The target was an exonuclease from Pseudomonadota.

Target sequence: MTRILALDFETASHARDSACALGLALIEDGRIVAEDAFLIRPPEPEFVFTHIHGLCWNDVAGSPLFDQAWPRLEPWLHEVDWLAAHNAPFDRGVLDACCRTYRLASVDTPFLCTVQVARQVWGIYPTKLPLVCRALDIPLRHHDAASDASACARILVRALESGWCPPTR

Starting minibinder: QMSYEDQLKDIMDFIDYIQDDIEYAIRQSGGDEELLLAELLNSDPNGVPGNLYYAQEDLSELLEDIREQ

Structure prediction before any mutation:
């Protein structure tokens, strides 16, 4: 049984530890079996991407810091074979930076990149999340952490249905 | 934690995704130069400016790691 956790971070600023929202979608046996999303208070109040995701400091000032949110996230990671994100180097960098800032154990679970999966399975170029979702008829509220994470998971479900398999480790 | 090869792969992916961002912006603009500039300059952290920023940051970190070896 392969378990894949799709995730999407929204960030307040260019600082990699500035996560302000996280969306999660768990795939088990080629099906989405669970989803969650929550706001995170970044370590600094600077927001420069509000025009992208609609979040500002006042939306998150009362939210948990990343380490306070960790008990909500950590259980999702323990039995997962792969993490996944659209542009995986970005979300890996955010996760790693948040873990470093709050002195949490690093997450060694490898990432699948749904940009690369969509190219491999369907040859979609350019491979921006809205274009992939339109080509696959997947609903999307882009720049919403829950919707973006769910969309990544649905891309992977469709890839698995087509006979794609994750790389061998 | 990451090998030099893994760090380099991430940098190469950010650069690859910049090309993707440019092609997407061209399609979204439909040949309108003002809309094209707006799309390129107001990209999210996963757009052209963001992917470039993180590629440069990661490349700087990789160079430091190599020099410290």
């Amino acid at each position: 049984m392969t378990r894949i956790l799709a995730l999407d971070f929204e960030t307040a600023s260019h600082a990699r530890d500035s996560a302000c929202a996280l969306g999660l979608a768990l795939i088990e046996d080629g099906r989405i079996v669970a989803e969650d999303a929550f706001l995170i208070r970044p370590p600094e109040p600077e927001f420069v991407f509000t025009h992208i995701h609609g979040l500002c400091w006042n939306d998150v000032a009362g939210s948990p810091l990343f380490d306070q949110a960790w008990p909500r996230l950590e259980p999702w990671l323990h039995e997962v074979d792969w993490l996944a994100a659209h542009n995986a180097p970005f979300d890996r960098g955010v996760l790693d930076a948040c873990c470093r800032t709050y002195r949490l154990a690093s997450v060694d679970t490898p990432f699948l990149c749904t940009v690369q999966v969509a190219r491999q399975v369907w040859g979609i170029y350019p491979t921006k999340l809205p274009l992939v979702c339109r080509a696959l008829d997947i609903p999307l509220r882009h720049h919403d952490a829950a919707s973006d994470a769910s969309a990544c998971a649905r891309i992977l479900v469709r890839a698995l249905e087509s006979g794609w398999c994750p790389p061998t480790r | 934690q990451m090998s030099y090869e893994d760090q380099l792969k991430d940098i190469m992916d950010f650069i690859d995704y910049i090309q993707d961002d440019i092609e997407y912006a061209i399609r979204q603009s439909g040949g309108d130069e003002e809309l094209l500039l707006a799309e390129l300059l107001n990209s999210d952290p996963n757009g052209v400016p963001g992917n470039l920023y993180y590629a440069q940051e990661d490349l700087s970190e990789l160079l430091e790691d190599i020099r410290e070896q």

All structures and effects on binding described here were computed, not measured in experiments.

## Trial 1: E23V, D44Y

Binder Glu23, in helix 1, packed against target Pro126, and loop residue Asp44 against target Ile52 and His143. For this variant, predicted binding deteriorated sharply. Val23 still met Pro126, and Tyr44 added contacts, including hydrogen bonds to target Glu10 and Thr11. However, helix 1 lost some packing on target Pro89 and Cys113, so the bulky ring may have shifted the binder.

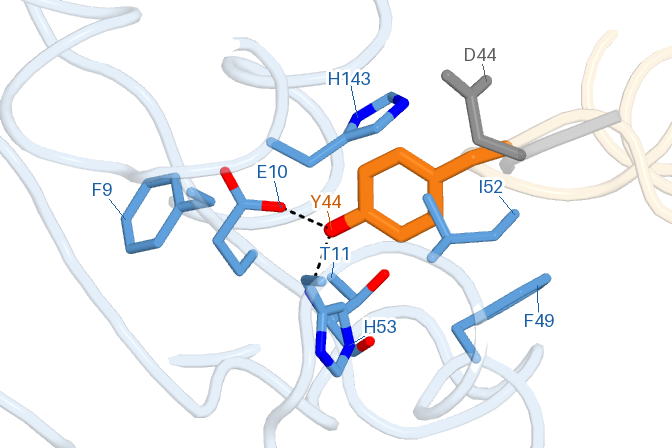
D44Y near target Glu10, Thr11 and Ile52, with the old side chain gray, the new one orange and target residues blue. Dashes in these pictures mark polar contacts in a single prediction; the description keeps to bonds found in a majority of the models.

## Trial 2: Y17I, N51Y

Binder Tyr17, in helix 1, packed against target Asn87, Cys113 and Val115 and hydrogen-bonded to Gln116. Binder Asn51, in helix 3, hydrogen-bonded to Asn87. Swapping in both substitutions gave a much weaker predicted binder. Ile17 reached only Asn87 and Val115, while Tyr51 lay against target Phe90. Either lost hydrogen bond could have mattered.

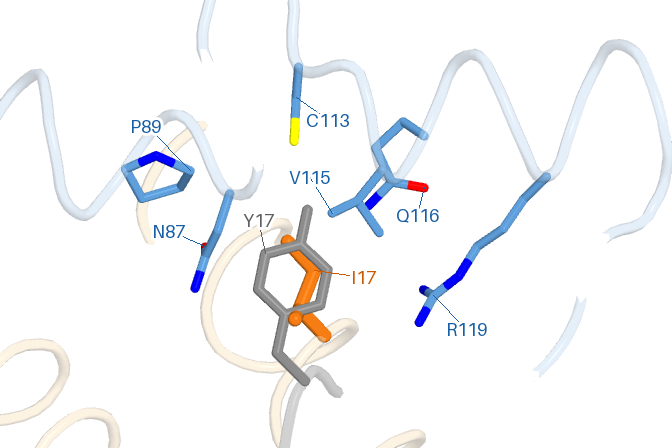
Y17I near target Asn87, Val115 and Gln116.

## Trial 3: M2F, Y17R

Binder Met2, near the N-terminus, only grazed target Arg92, while Tyr17 had its packing and hydrogen bond. The computed effect was unfavorable for binding. Phe2 made no lasting contact. Arg17 lost target Cys113 and Gln116 and brought positive charge near target Arg119 and Lys128, which probably repelled it.

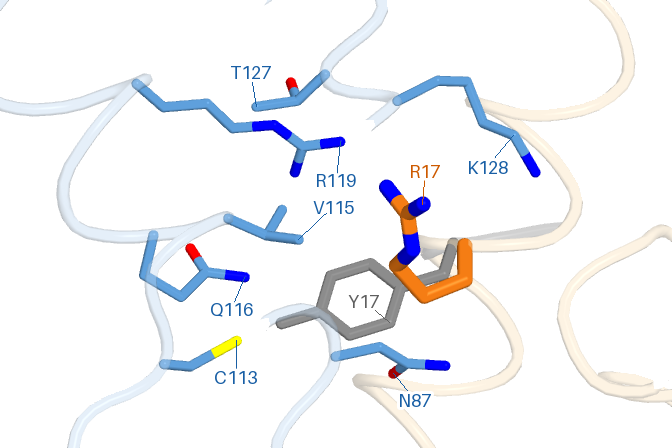
Y17R near target Val115, Arg119 and Lys128.

## Trial 4: Y17K, R27K

Binder Tyr17 was replaced again, together with Arg27 of helix 1, which hydrogen-bonded to the target's Tyr125 backbone and packed against Pro126. Predicted binding deteriorated greatly. The variant could not be placed reliably, leaving its contacts unknown. Lysine at 17 may have suited the positive surroundings poorly, as arginine apparently had.

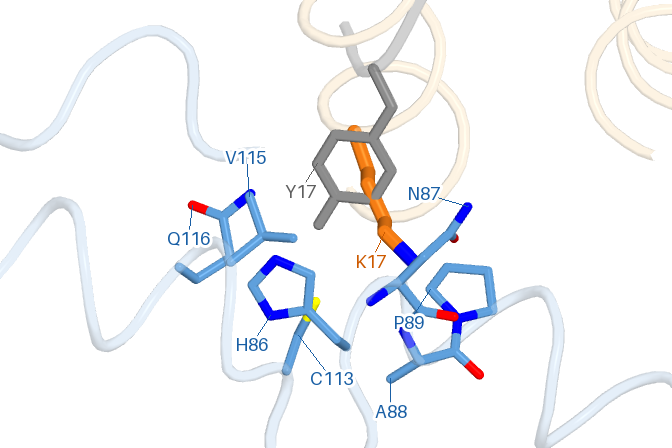
Y17K laid onto the earlier design's pose, near target Asn87, Cys113 and Val115.

## Trial 5: F14R, P45G

Binder Phe14, in helix 1, packed against target Pro89 and Phe90, and loop residue Pro45 against target Phe49 and Phe90. With these swaps, modelled binding stayed about level with the best design so far, which was retained. Gly45 barely reached the target. Arg14, although near target Arg16, packed against Pro89 and hydrogen-bonded to its backbone, perhaps offsetting the lost packing.

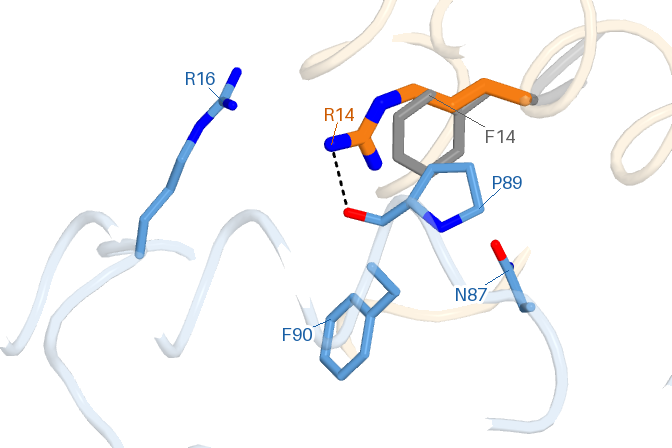
F14R near target Arg16, Pro89 and Phe90.

## Trial 6: Y17W, D21Y

Binder Tyr17 hydrogen-bonded to target Gln116, and Asp21, one turn along, formed a salt bridge with target Lys128. The predicted effect on binding was unfavorable. Trp17 packed against target His86, Asn87, Val115 and Lys128, and Tyr21 against Lys128. The larger rings apparently did not make up for the two lost polar interactions.

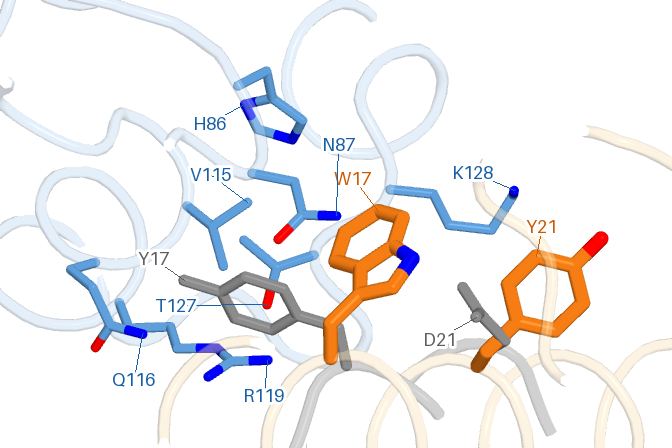
Y17W and D21Y near target His86, Val115 and Lys128.

## Trial 7: D16E, E57W, D58Y

Binder Asp16, in helix 1, formed a salt bridge with target Arg119, while Glu57 and Asp58, in helix 3, both paired with target Arg16. For this variant, computed binding fell steeply. Glu16 kept its bridge, Trp57 found no stable partner, and Tyr58 hydrogen-bonded to Arg16 and the target's Pro89 backbone. Removing both negative charges beside Arg16 was a plausible cause.

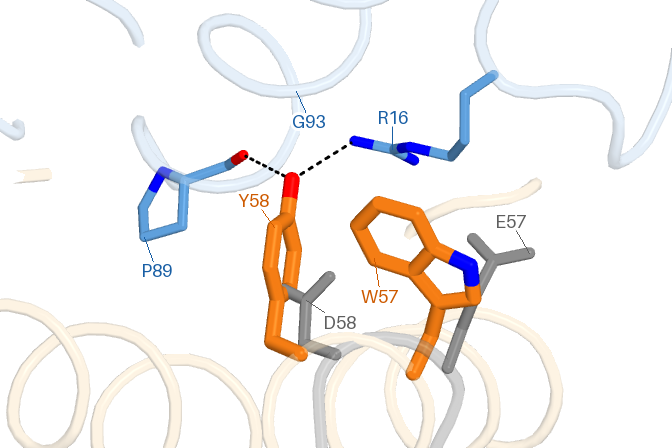
D58Y and E57W near target Arg16 and Pro89.

## Trial 8: E23R, R27D

Binder Glu23 and Arg27 both touched target Pro126, and Arg27 also bonded to the Tyr125 backbone. Reversing both charges left predicted binding about the same, and the pair was not adopted. Arg23 sat near the like-charged target Arg119, and Asp27 only brushed Pro126, suggesting that the original contacts contributed little.

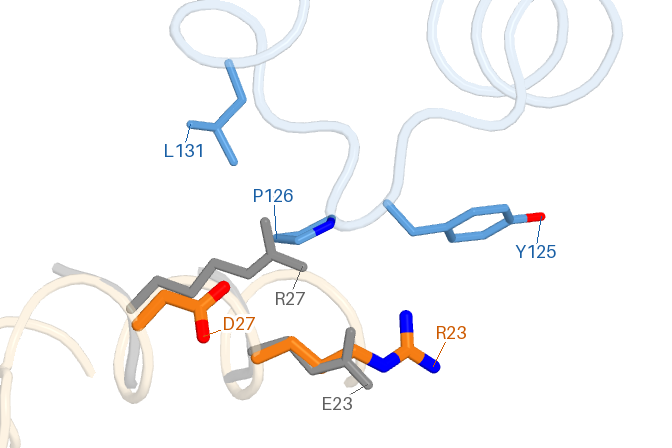
R27D and E23R near target Tyr125 and Pro126.

## Trial 9: N46Q, E57K

Binder loop residue Asn46 hydrogen-bonded to target Asn87, packed against Phe90 and made a backbone hydrogen bond to Lys128. Binder Glu57 paired with target Arg16. The computed effect was favorable for binding, and both substitutions were carried forward. The longer Gln46 kept those interactions and added some packing on Asn87, which may have helped. Lys57 had no persistent contact, so one bridge to Arg16 seemed dispensable while Asp58 remained.

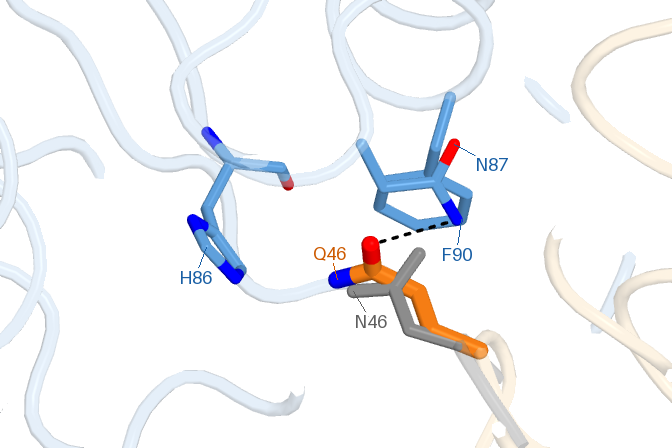
N46Q near target His86, Asn87 and Phe90.

## Trial 10: Y53I, Y54W

In binder helix 3, Tyr53 packed against target His14, while Tyr54 touched His14, Arg16 and Phe90 and hydrogen-bonded to the His14 backbone. Predicted binding deteriorated markedly. Ile53 still met His14, but Trp54 left it and reached target Gly93 and Val94. Binder Gln46 also lost its bond to target Lys128. Tryptophan probably fitted poorly where the tyrosine hydroxyl had served as an anchor.

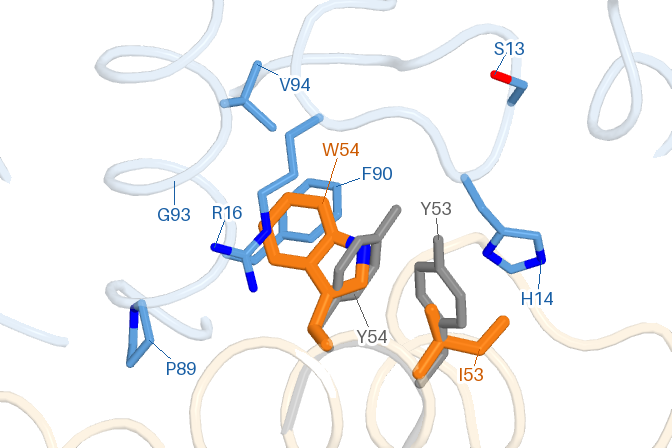
Y54W and Y53I near target His14, Arg16 and Phe90.

## Trial 11: M2R, L35D, S43N

Binder Met2 now packed against target Arg92, Leu35 in helix 2 had no regular target contact, and loop residue Ser43 hydrogen-bonded to target His51. Swapping in all three produced a stronger predicted binder, which became the best design so far. Asn43 bonded to His51 through the backbone and added packing on target Phe49, a possible source of the gain. Arg2 lay against Arg92 despite their like charges, and Asp35 stayed off the interface. No substitution could be credited alone.

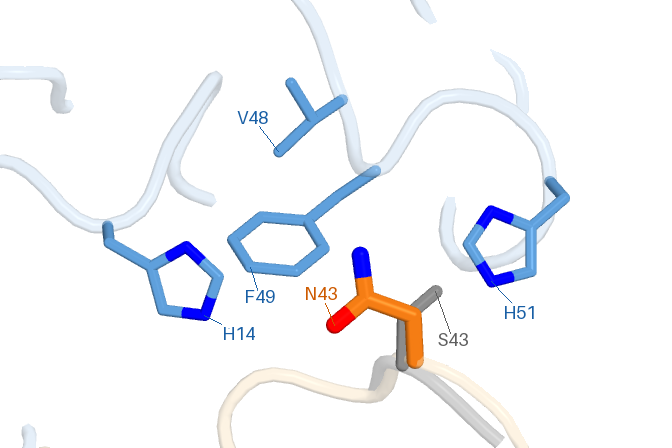
S43N near target Phe49 and His51.

## Trial 12: R2K, D10Y, D58W

Binder Arg2 touched target Arg92. Asp10, in helix 1, formed a salt bridge with Arg92 and packed against target Pro89, while Asp58 paired with target Arg16. The modelled effect was unfavorable for binding. Tyr10 packed against Pro89 and Arg92, and Trp58 only skimmed the surface. New bridges, from binder Lys2 to target Asp96 and binder Glu61 to Arg16, apparently did not compensate for the two lost.

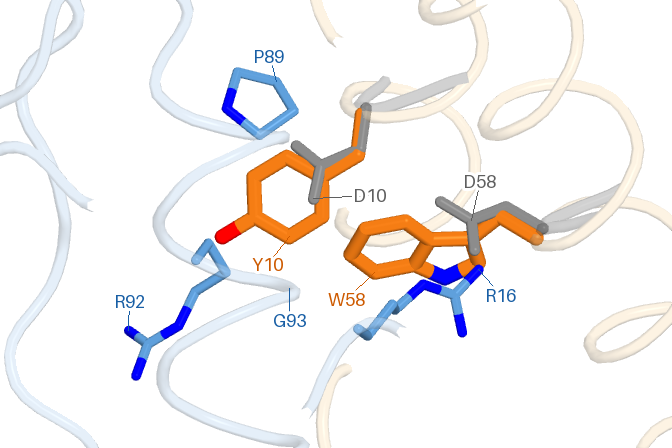
D10Y and D58W near target Arg16, Pro89 and Arg92.

## Trial 13: R2G, D10E

Binder Arg2 and Asp10 both contacted target Arg92, the latter through a salt bridge. For this variant, binding was expected to weaken. Glu10 kept the bridge and the packing on target Pro89, whereas Gly2 lost contact. Either the missing side chain or the longer acid could have been responsible.

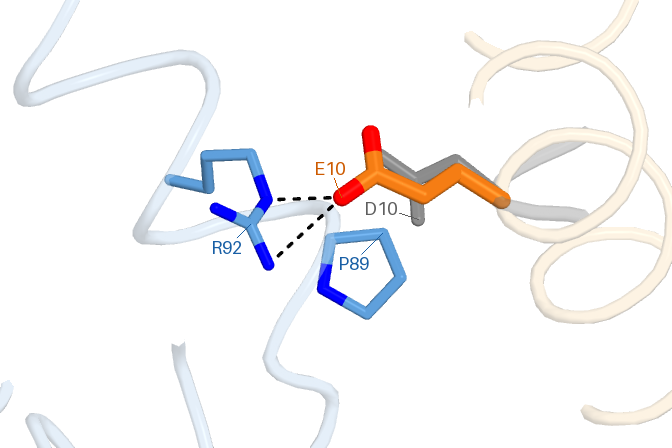
D10E near target Pro89 and Arg92.

## Trial 14: R2E, F14I

Binder Arg2 rested on target Arg92, and Phe14 on target Pro89 and Phe90. These swaps gave a far weaker predicted binder. Glu2 did not pair with Arg92, and Ile14 reached only Pro89. Binder Asp16 and Tyr17 also lost their bonds to target Arg119 and Gln116, so branched isoleucine may have unseated helix 1 where flexible arginine had been tolerated.

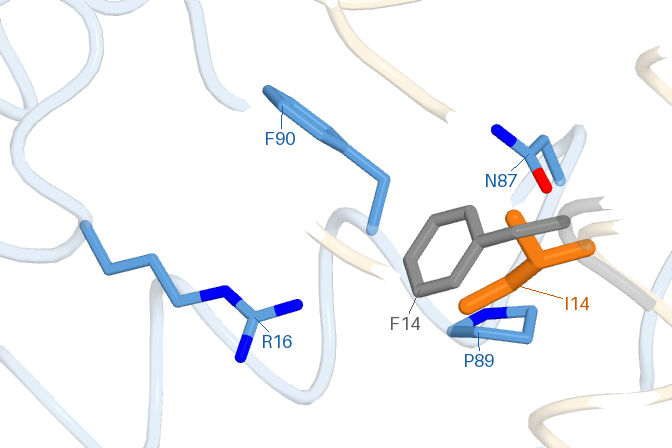
F14I near target Pro89 and Phe90.

## Trial 15: P45G, Q46D

In the binder loop, Pro45 packed against target Phe49 and Phe90, and Gln46 bonded to target Asn87 and Lys128. The computed effect on binding was strongly unfavorable. Both new residues made only marginal contact, and binder Asn43 lost its hold on target Phe49 and His51. P45G had been tolerated in trial 5, so suspicion fell on Asp46 or the combination.

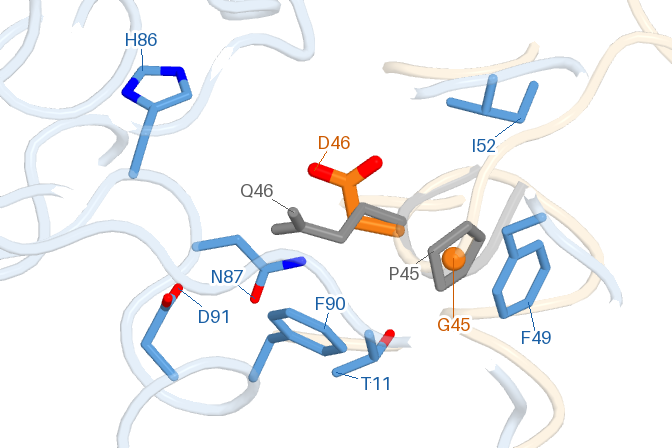
Q46D and P45G near target Phe49, Asn87 and Phe90.

## Trial 16: D16N, D44E

Binder Asp16 paired with target Arg119, and Asp44 packed against target Ile52. Predicted binding deteriorated. Glu44 kept its contact, but neutral Asn16 hardly reached Arg119, making the lost salt bridge a likely cause. Binder Asn42 also lost a hydrogen bond to target His51.

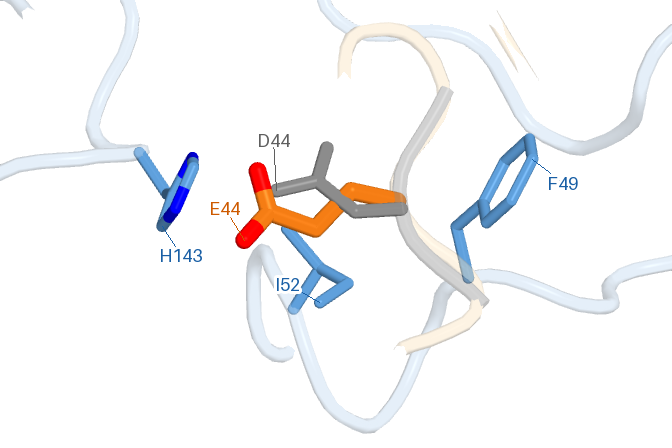
D44E near target Phe49, Ile52 and His143.

## Trial 17: D20M, Y54I

Binder Asp20, in helix 1, formed a salt bridge with target Arg119, packed against Pro126 and hydrogen-bonded to Thr127. Binder Tyr54 spanned target His14, Arg16 and Phe90. With both swapped, the binder was predicted to be much weaker. Met20 offered only packing, on target Tyr125 through Thr127, and Ile54 touched only Phe90. Nonpolar side chains probably could not replace these polar anchors.

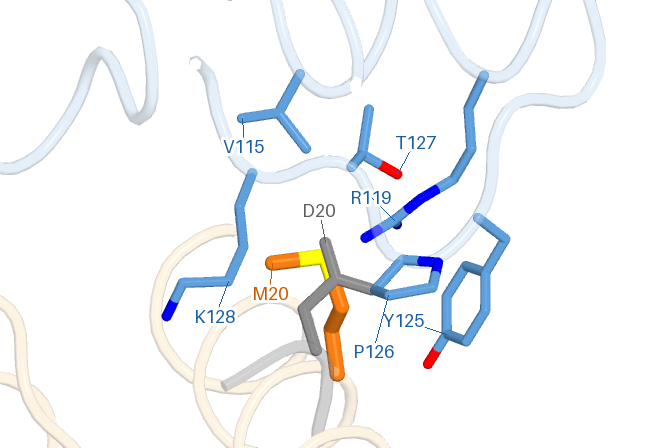
D20M near target Arg119, Pro126 and Thr127.

## What the predictions favored

The best design overall came from trial 11. It carried M2R, L35D, S43N, N46Q and E57K, and its modelled interface was confident.

Final sequence: QRSYEDQLKDIMDFIDYIQDDIEYAIRQSGGDEEDLLAELLNNDPQGVPGNLYYAQKDLSELLEDIREQ

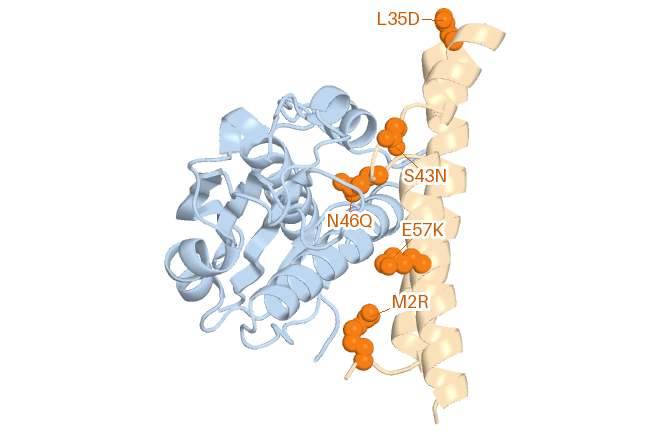
The final complex, with the target pale blue, the binder pale orange and the changed side chains as orange spheres.

Since substitutions always came in groups, individual preferences remained inferences. The predictions favored acidic binder residues facing the target's positive charges: Asp10 at Arg92, Asp16 and Asp20 at Arg119, Asp21 at Lys128, and Asp58 at Arg16. They favored tyrosine at binder positions 17 and 54, combining ring packing with hydrogen bonds to target Gln116 and His14, respectively. Binder Phe14 covered target Pro89 and Phe90, while the loop did best with neutral amides, Asn43 by target Phe49 and His51 and Gln46 by target Asn87.

Binder positions 23, 27 and 57 appeared more tolerant. The changes to avoid were positive charge at 17, isoleucine at 14, aspartate at 46, a bulky ring at 44, and trading salt bridges or tyrosine hydrogen bonds for packing alone.